# Designing a minibinder against the ActR response regulatory domain

The surface our binder covers is a short, largely hydrophobic helix, together with the loops and strand edges beside it. It belongs to the response regulatory domain of ActR, the acid tolerance regulatory protein of Sinorhizobium medicae. All structures and binding effects described here, however believable, are computed and not measured.

Target sequence: SLLIVDDDTAFLRRLARAMEARGFAVEIAESVAEGIAKAKTRPPKHAVIDLRLGDGSGLDVIEAIRGRRDDTRMIVLTGYGNIATAVNAVKLGALDYLAKPADADDILAALIQRP

Starting binder, 71 residues: SKKKEKEELIEKILKELKEYLKKNKDFEMLRKFKKNRKSMFKKILNAIDDDEITYNVAIAPLFRVLRELLQ

Here is the predicted structure of the unmutated complex.
Amino acid sequence: SLLIVDDDTAFLRRLARAMEARGFAVEIAESVAEGIAKAKTRPPKHAVIDLRLGDGSGLDVIEAIRGRRDDTRMIVLTGYGNIATAVNAVKLGALDYLAKPADADDILAALIQRP
Amino acid sequence: SKKKEKEELIEKILKELKEYLKKNKDFEMLRKFKKNRKSMFKKILNAIDDDEITYNVAIAPLFRVLRELLQ
Repeated sequence: SLLIVDDDTAFLRRLARAMEARGFAVEIAESVAEGIAKAKTRPPKHAVIDLRLGDGSGLDVIEAIRGRRDDTRMIVLTGYGNIATAVNAVKLGALDYLAKPADADDILAALIQRP
Repeated sequence: SKKKEKEELIEKILKELKEYLKKNKDFEMLRKFKKNRKSMFKKILNAIDDDEITYNVAIAPLFRVLRELLQ
């Protein structure tokens, strides 16, 4: 399973379709609140999370996932990179931190990379 | 030159990382950063093919070297 969290609806739906084509069972969320709710209901095996969402920071979704299971393979995908979020994402165990724009193949490669 | 500007941006980012770690009193990570600063600079520089880069683009390879530092 794969949870994608991004408040850009067009991008979110396009990425979801591309990742479904690559074999993932995809759930989407457009906000921090929705992402946390879905992470609690069905803790995903994989996650792609945008850090800057309309209702806060995607780091809160990452923390919620880690609170439910510690083996989720998570990547950050953002256009708003900075030092603090990079440090915090590393400490929370994200596998990678990708700058937008990134295509589905880049995202797949990041998700399946060996730790 | 554009190559010099790229290197200056990476140094600026590393200086900002150092100050962030100091402000947050993360002395273990600060110690590792200081020990590995030159290697981190080289890895970030080599990870970016373009000579003209933005701050956001440089943060991604910074993340990867930070991850290696904590392993």

The binder's helix 1 places Leu17 and Tyr20 against the target helix, near Ile83. Its helix 3 runs from Asn56, at the target's Gly79–Gly81 loop, through Ile59 and Phe63 to Leu70, at the target's Val90. Each design edits the best binder so far, called the parent, and edits always refer to binder positions.

## 1. Y20L/N56K/I59K

The grip of the Y20L/N56K/I59K variant is predicted to loosen greatly. Leu20 keeps the target's Ile83 and Ala84 but misses Val87, and Lys59 loses Asn82. Lys56 gives up Asn56's hydrogen bonds to the backbone of target Tyr80 and Gly81, which a long, flexible amine probably cannot reproduce. New packing on Ile83 from other binder residues does not make up the difference.

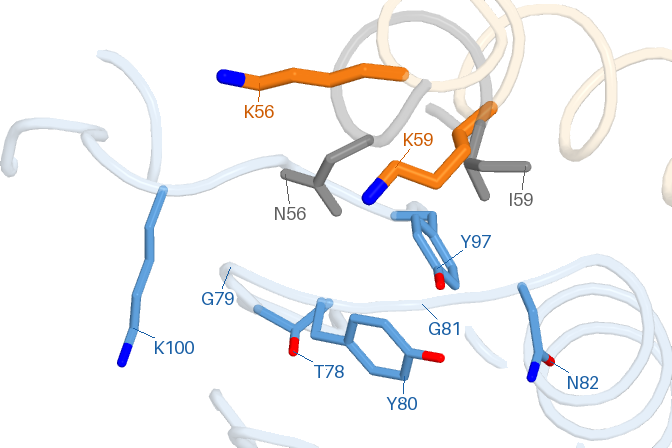
I59K and N56K near target Gly79, Tyr80, Gly81 and Tyr97, with old side chains gray, new ones orange and target residues blue. These views use one predicted model apiece and draw its polar contacts as dashes; the description keeps to bonds found in a majority of the models.

## 2. Y20R/L66W/R67K

With Y20R/L66W/R67K, predicted affinity falls sharply. Arg20 loses the target's Val87, while Trp66 shifts from Val87 to Val90, perhaps crowding out the binder's Leu70, which loses its contact there. Lys67 keeps a hydrogen bond to the target's Leu95 backbone but drops one to Gln113. Uncovering the hydrophobic Val87 is a plausible cost.

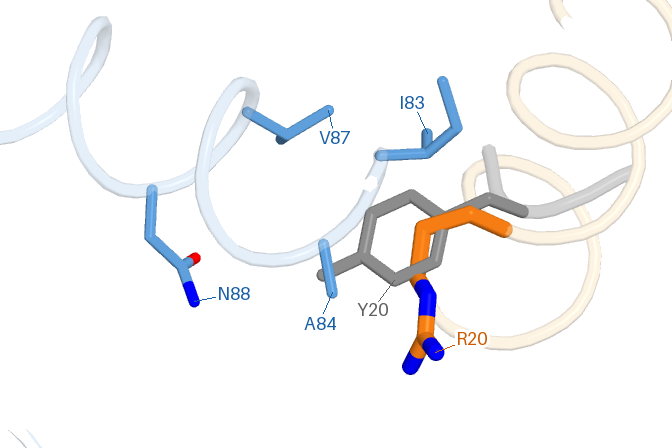
Y20R beside target Ile83, Ala84 and Val87.

## 3. Y20F/Y55F

With Y20F/Y55F, the binder may well bind much as before. Phe20 covers the target's Ile83, Ala84 and Val87 just as tyrosine does, and Phe55, in helix 3, turns a glancing contact into packing on Ile83. Neither hydroxyl seems necessary.

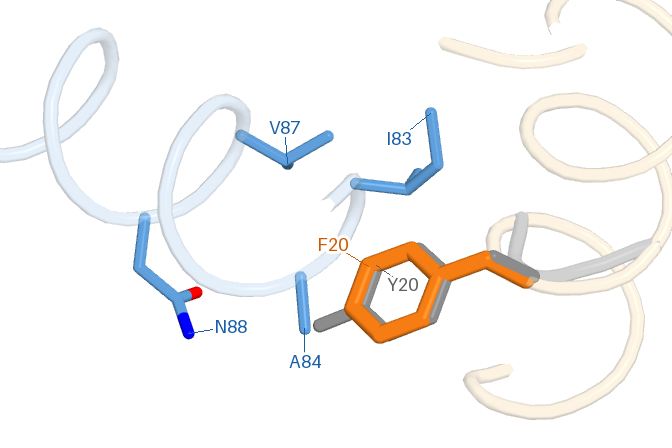
Y20F against target Ile83, Ala84 and Val87.

## 4. L17G/V57I

In the model, L17G/V57I looks like a worse binder than the parent. Gly17 has no side chain to pack on the target's Ile83, and glycine also tends to weaken helices. Position 57 only grazes target Ala99 either way, so L17G is the likelier cause, despite a new contact from binder Leu21 to Val87.

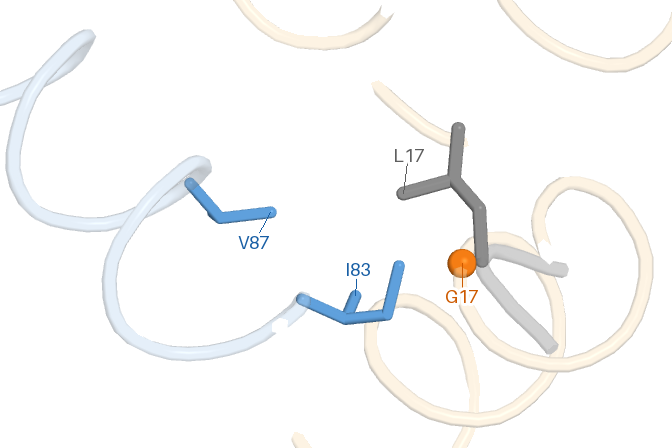
L17G near target Ile83 and Val87.

## 5. I13V/D26E/Y55F

When I13V/D26E/Y55F is modeled, the complex is essentially unaffected. Position 13 stays at the fringe of the target's Ile83, and Phe55 again packs on it. In the binder's loop, Glu26 preserves the aspartate's salt bridge to target Lys91, whose flexible side chain can presumably accommodate either length.

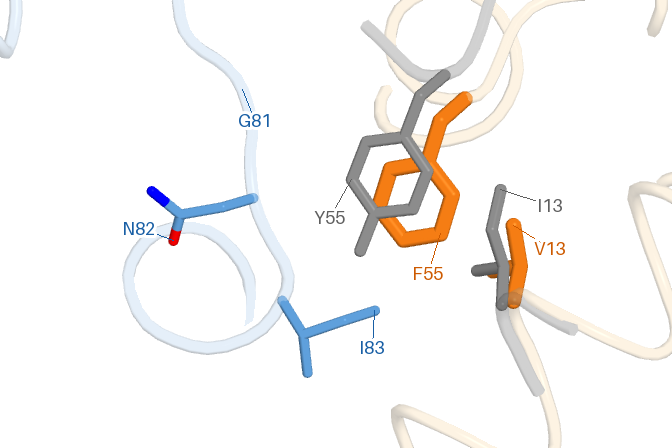
Y55F and I13V near target Gly81, Asn82 and Ile83.

## 6. K34E/A58G

The predicted grip of K34E/A58G neither tightens nor loosens appreciably. Neither position, in helices 2 and 3 respectively, holds a lasting contact with the target before or after. The binder's Asn56 gains a hydrogen bond to the target's Thr78 backbone, without evident benefit.

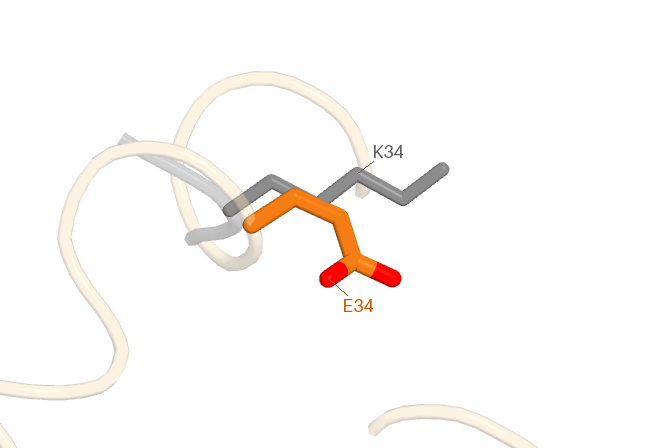
K34E, with no target residue close enough to draw.

## 7. Y20E/I59Q

With Y20E/I59Q, affinity will probably decrease. Glu20 loses the target's Val87 and puts a charge beside nonpolar Ile83 and Ala84. Gln59 retains isoleucine's partners, Gly81, Asn82 and Tyr97, but offers them a more polar surface. Either edit could be responsible, and binder Phe63 also loses Ala86.

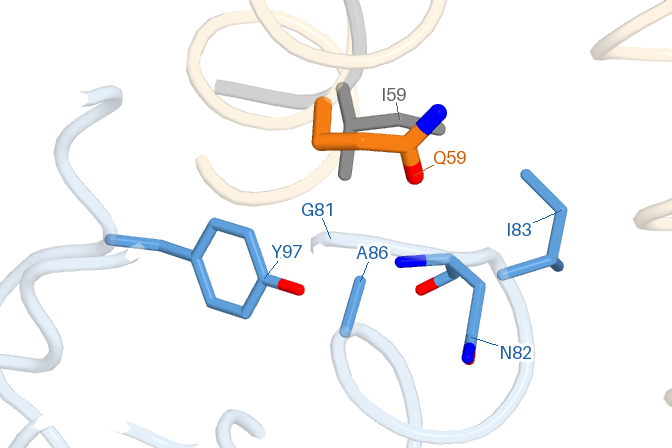
I59Q among target Gly81, Asn82 and Tyr97.

## 8. Y20F/R64A

With Y20F/R64A, the binder is expected to bind less avidly. Phe20 keeps its three contacts and was tolerated in design 3, so suspicion falls on R64A in helix 3. Arg64 only brushes the target's Asp96, but alanine removes a positive charge near that acid. The binder's Arg67 also loses its hydrogen bond to Gln113.

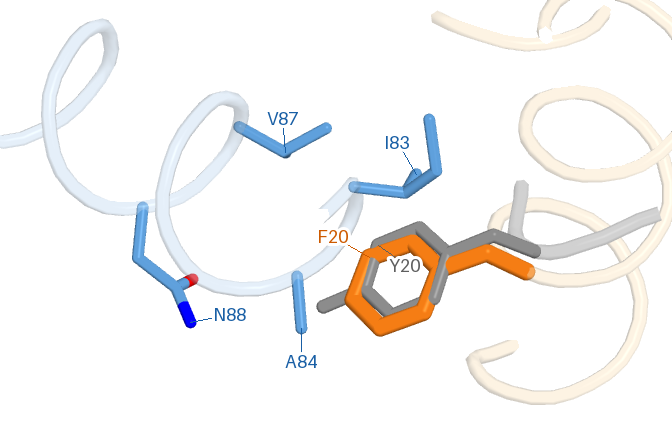
Y20F over target Ile83, Ala84 and Val87.

## 9. D51S/L70M

D51S/L70M looks like a better binder than the parent in the prediction, and becomes the new parent. Loop position 51 has no stable target contact, Met70 packs on Val90 as leucine did, and binder Phe63 loses Ala86. These contacts do not explain the gain, and neither edit is tested alone.

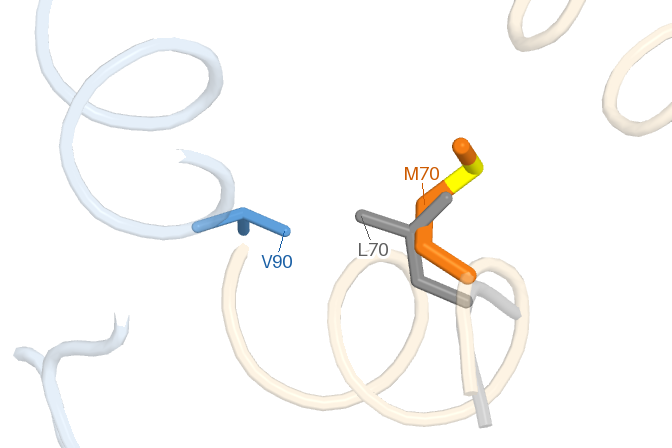
L70M next to target Val90.

## 10. L17M/I59T/M70W

Modeling L17M/I59T/M70W leaves the complex about as stable as the parent's, so the edits are not kept. Met17 adds the target's Val87 to Ile83, Trp70 adds Lys91 to Val90, and Thr59 retains Gly81, Asn82 and Tyr97. Threonine branches like isoleucine, which may help it fit, although gains and losses could be cancelling here.

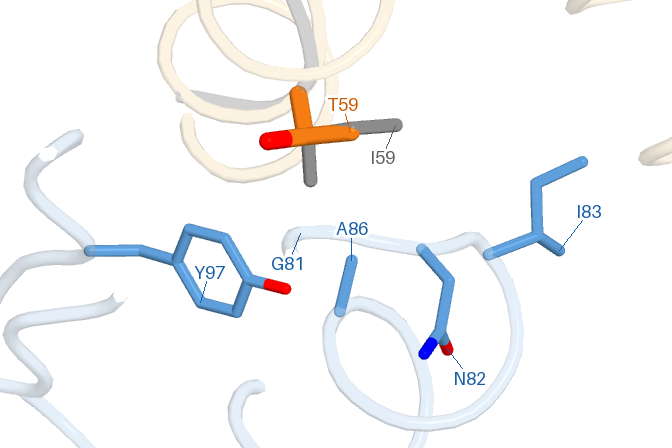
I59T beside target Gly81, Asn82 and Tyr97.

## 11. Y20R/F63T

The computed grip of Y20R/F63T is far looser. The parent's Phe63 spans the target's Ala89, Val90 and Ala94 through Tyr97, whereas Thr63 reaches only Tyr97, probably leaving a hollow between helix and strand. Arg20 again misses Val87, and the binder's Met29 and Met70 lose Val87 and Val90, respectively.

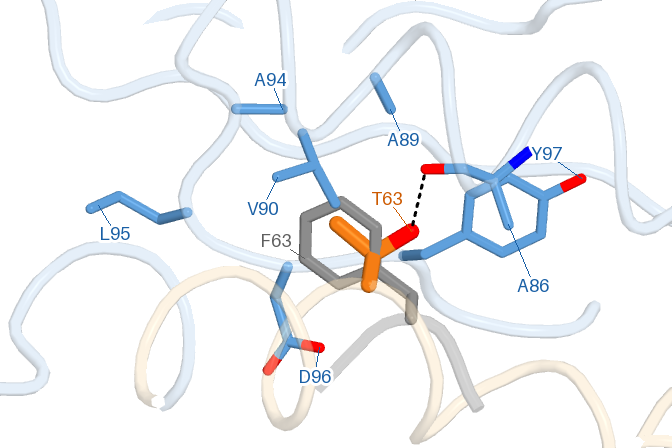
F63T facing target Ala89, Val90, Leu95 and Tyr97.

## 12. Y55R/F63S/L66D

With Y55R/F63S/L66D, affinity is expected to drop steeply. No reliable bound arrangement emerges, so we must reason from the parent. Serine removes the broad Phe63 ring, while the new charges replace side chains bordering the target's hydrophobic Ile83, Val87 and Val90. All three edits could contribute.

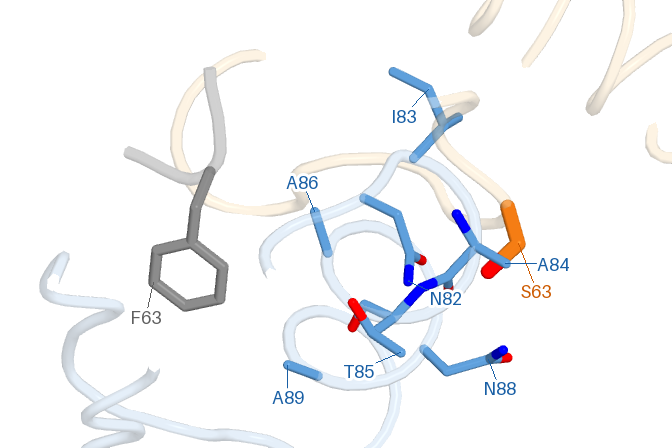
F63S, with the variant overlaid on the parent's pose, near target Ile83, Ala86 and Ala89.

## 13. I59Y/L62P/F63L

With I59Y/L62P/F63L, the binder may well bind far less avidly, and the model cannot place it with confidence. Leu62 only skims the target's Ile83, but proline there is likely to disrupt helix 3. Tyr59 adds bulk by target Gly81, and Leu63 shrinks the central contact. We cannot tell whether leucine alone would serve at 63.

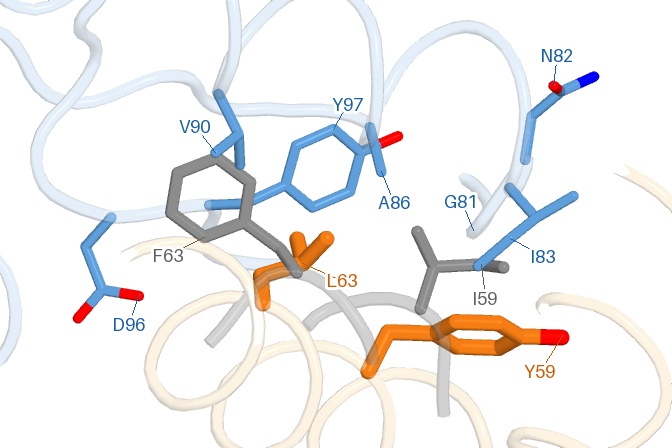
F63L and I59Y near target Gly81, Ala86, Val90 and Tyr97.

## 14. Y55I/L62R

Y55I/L62R is predicted to be a much worse binder than the parent, with no dependable docked structure. Both original residues make only light contact around the target's Ile83. Arginine may bring charge into a sheltered nonpolar space, or isoleucine may substitute poorly for a ring; the parent's contacts alone do not explain so large a loss.

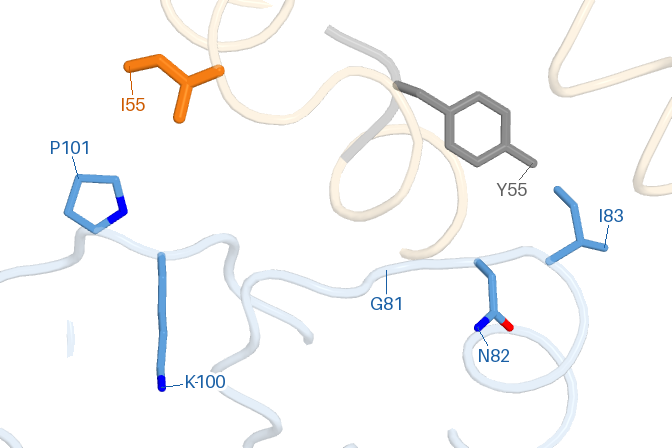
Y55I, with the variant superimposed on the parent's pose, near target Gly81, Asn82 and Ile83.

## 15. Y20F/R67Q

When Y20F/R67Q is modeled, the complex is destabilized. Phe20 preserves its packing, while Gln67 keeps the hydrogen bond to the target's Leu95 backbone, adds one to Ala94 and packs on Val90. Binder residues 66 and 70 gain contacts too, so lost contacts are no explanation. Removing a positive charge near the target's Asp96 may matter.

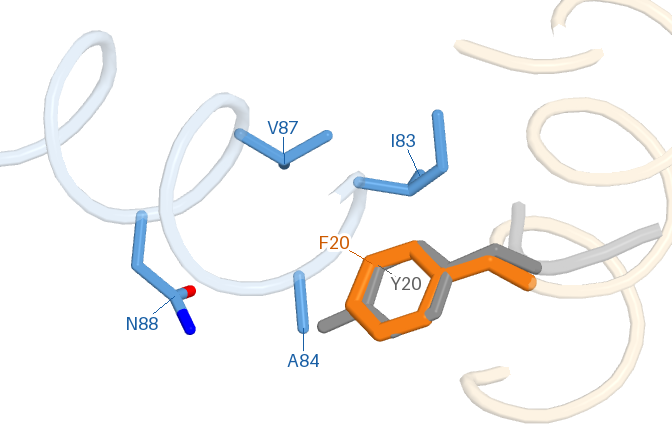
Y20F alongside target Ile83, Ala84 and Val87.

## 16. L17N/N56E/R64A

The grip of L17N/N56E/R64A is computed to loosen drastically, and its position on the target is uncertain. Asn17 puts a polar group where leucine covered the target's Ile83. Glu56 lacks the amide that can donate hydrogen bonds to the target loop. Ala64 removes the salt bridge that Arg64 makes with Asp96 in this parent.

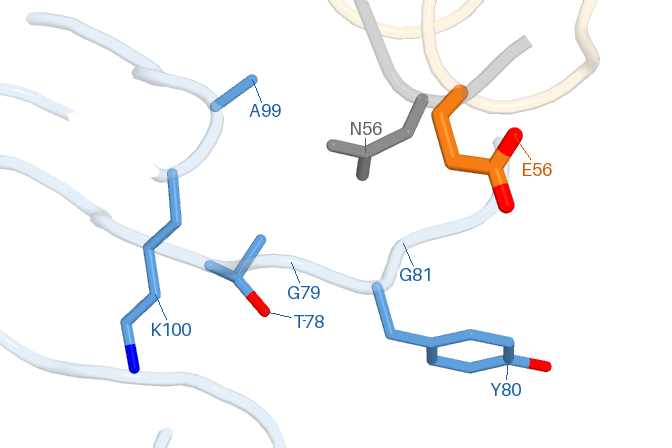
N56E by target Thr78, Gly79, Tyr80 and Gly81.

## 17. N56T/I59N

With N56T/I59N, predicted affinity decreases. Thr56 merely brushes the target loop, losing the backbone hydrogen bonds to Tyr80 and Gly81. Asn59 makes its own bond to Gly81 but no longer packs on Tyr97, apparently a poor exchange overall.

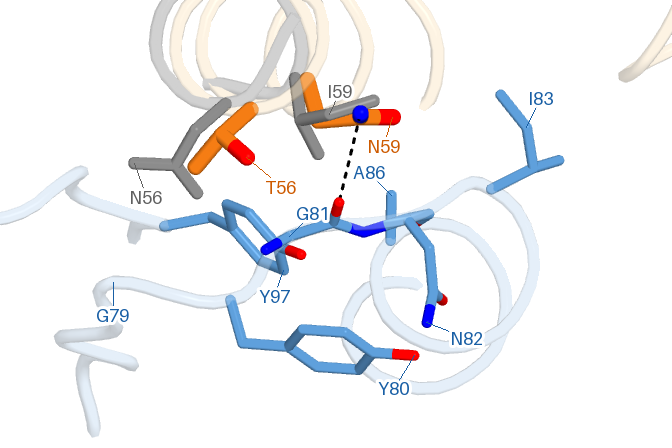
I59N and N56T near target Tyr80, Gly81, Asn82 and Tyr97.

## 18. D26Q/M29L/R67K

With D26Q/M29L/R67K, the binder is expected to bind more avidly, and this design becomes the parent. Gln26 trades the salt bridge to target Lys91 for a hydrogen bond, and Leu29, in helix 2, leaves Val87. Lys67 keeps its charge and its bond to Leu95 while packing on Val90. Binder Leu66 gains Ala86 and Val87, and Met70 gains Lys91.

Closer packing of helix 3 may help, but similar gains accompanied a loss in design 15. R67K also appeared in the much weaker design 2, so no single edit earns the credit.

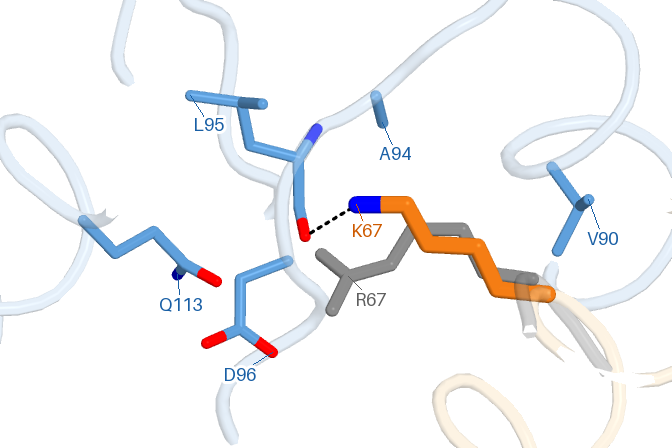
R67K near target Val90, Leu95 and Asp96.

## 19. Y20S/F63V

Y20S/F63V looks far worse than the parent in the model, which finds no convincing way to seat it. Both edits replace aromatic rings with small side chains. Serine probably cannot cover the target's Ile83, Ala84 and Val87, nor valine span Val90 to Tyr97.

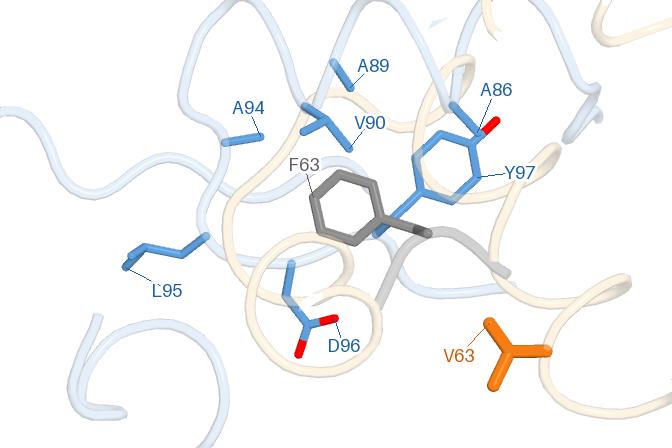
F63V, with the variant laid over the parent's pose, near target Ala89, Val90, Leu95 and Tyr97.

## What the predictions favor

The best design overall is design 18, which carries D26Q/M29L/D51S/R67K/L70M. It is predicted to bind better than the starting binder, with a confidently modeled interface.

Its sequence: SKKKEKEELIEKILKELKEYLKKNKQFELLRKFKKNRKSMFKKILNAIDDSEITYNVAIAPLFRVLKELMQ

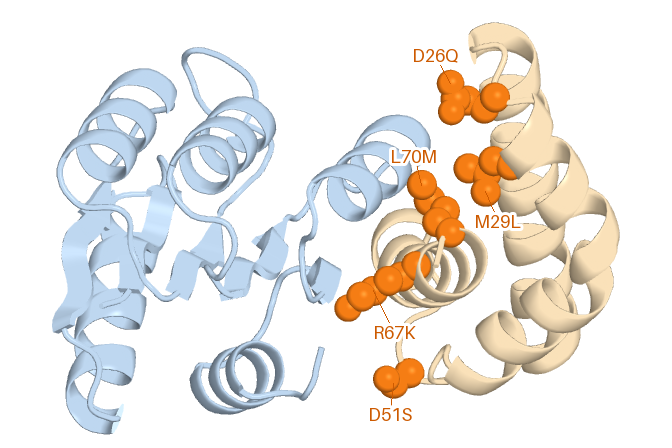
The whole final complex, with the target pale blue, the binder pale orange and side chains that differ from the start as orange spheres.

Since the edits come in groups, these preferences are inferences. The predictions favor two aromatic anchors on the binder: phenylalanine at 63, between the target's Val90 and Tyr97, and tyrosine or phenylalanine at 20, across Ile83, Ala84 and Val87. Around them, they favor nonpolar side chains: leucine or methionine at 17, leucine at 66 and methionine at 70. Isoleucine suits 59, with threonine tolerated in one combination.

Among polar contacts, they favor Asn56 for bonding to the target's loop backbone, Arg64 opposite Asp96, and lysine or arginine at 67 by Leu95. Position 26 can meet the target's Lys91 with an acid or an amide.

The changes to avoid are shrinking either anchor, placing charges against the hydrophobic target helix, removing the positive charges near Asp96, and putting proline in helix 3.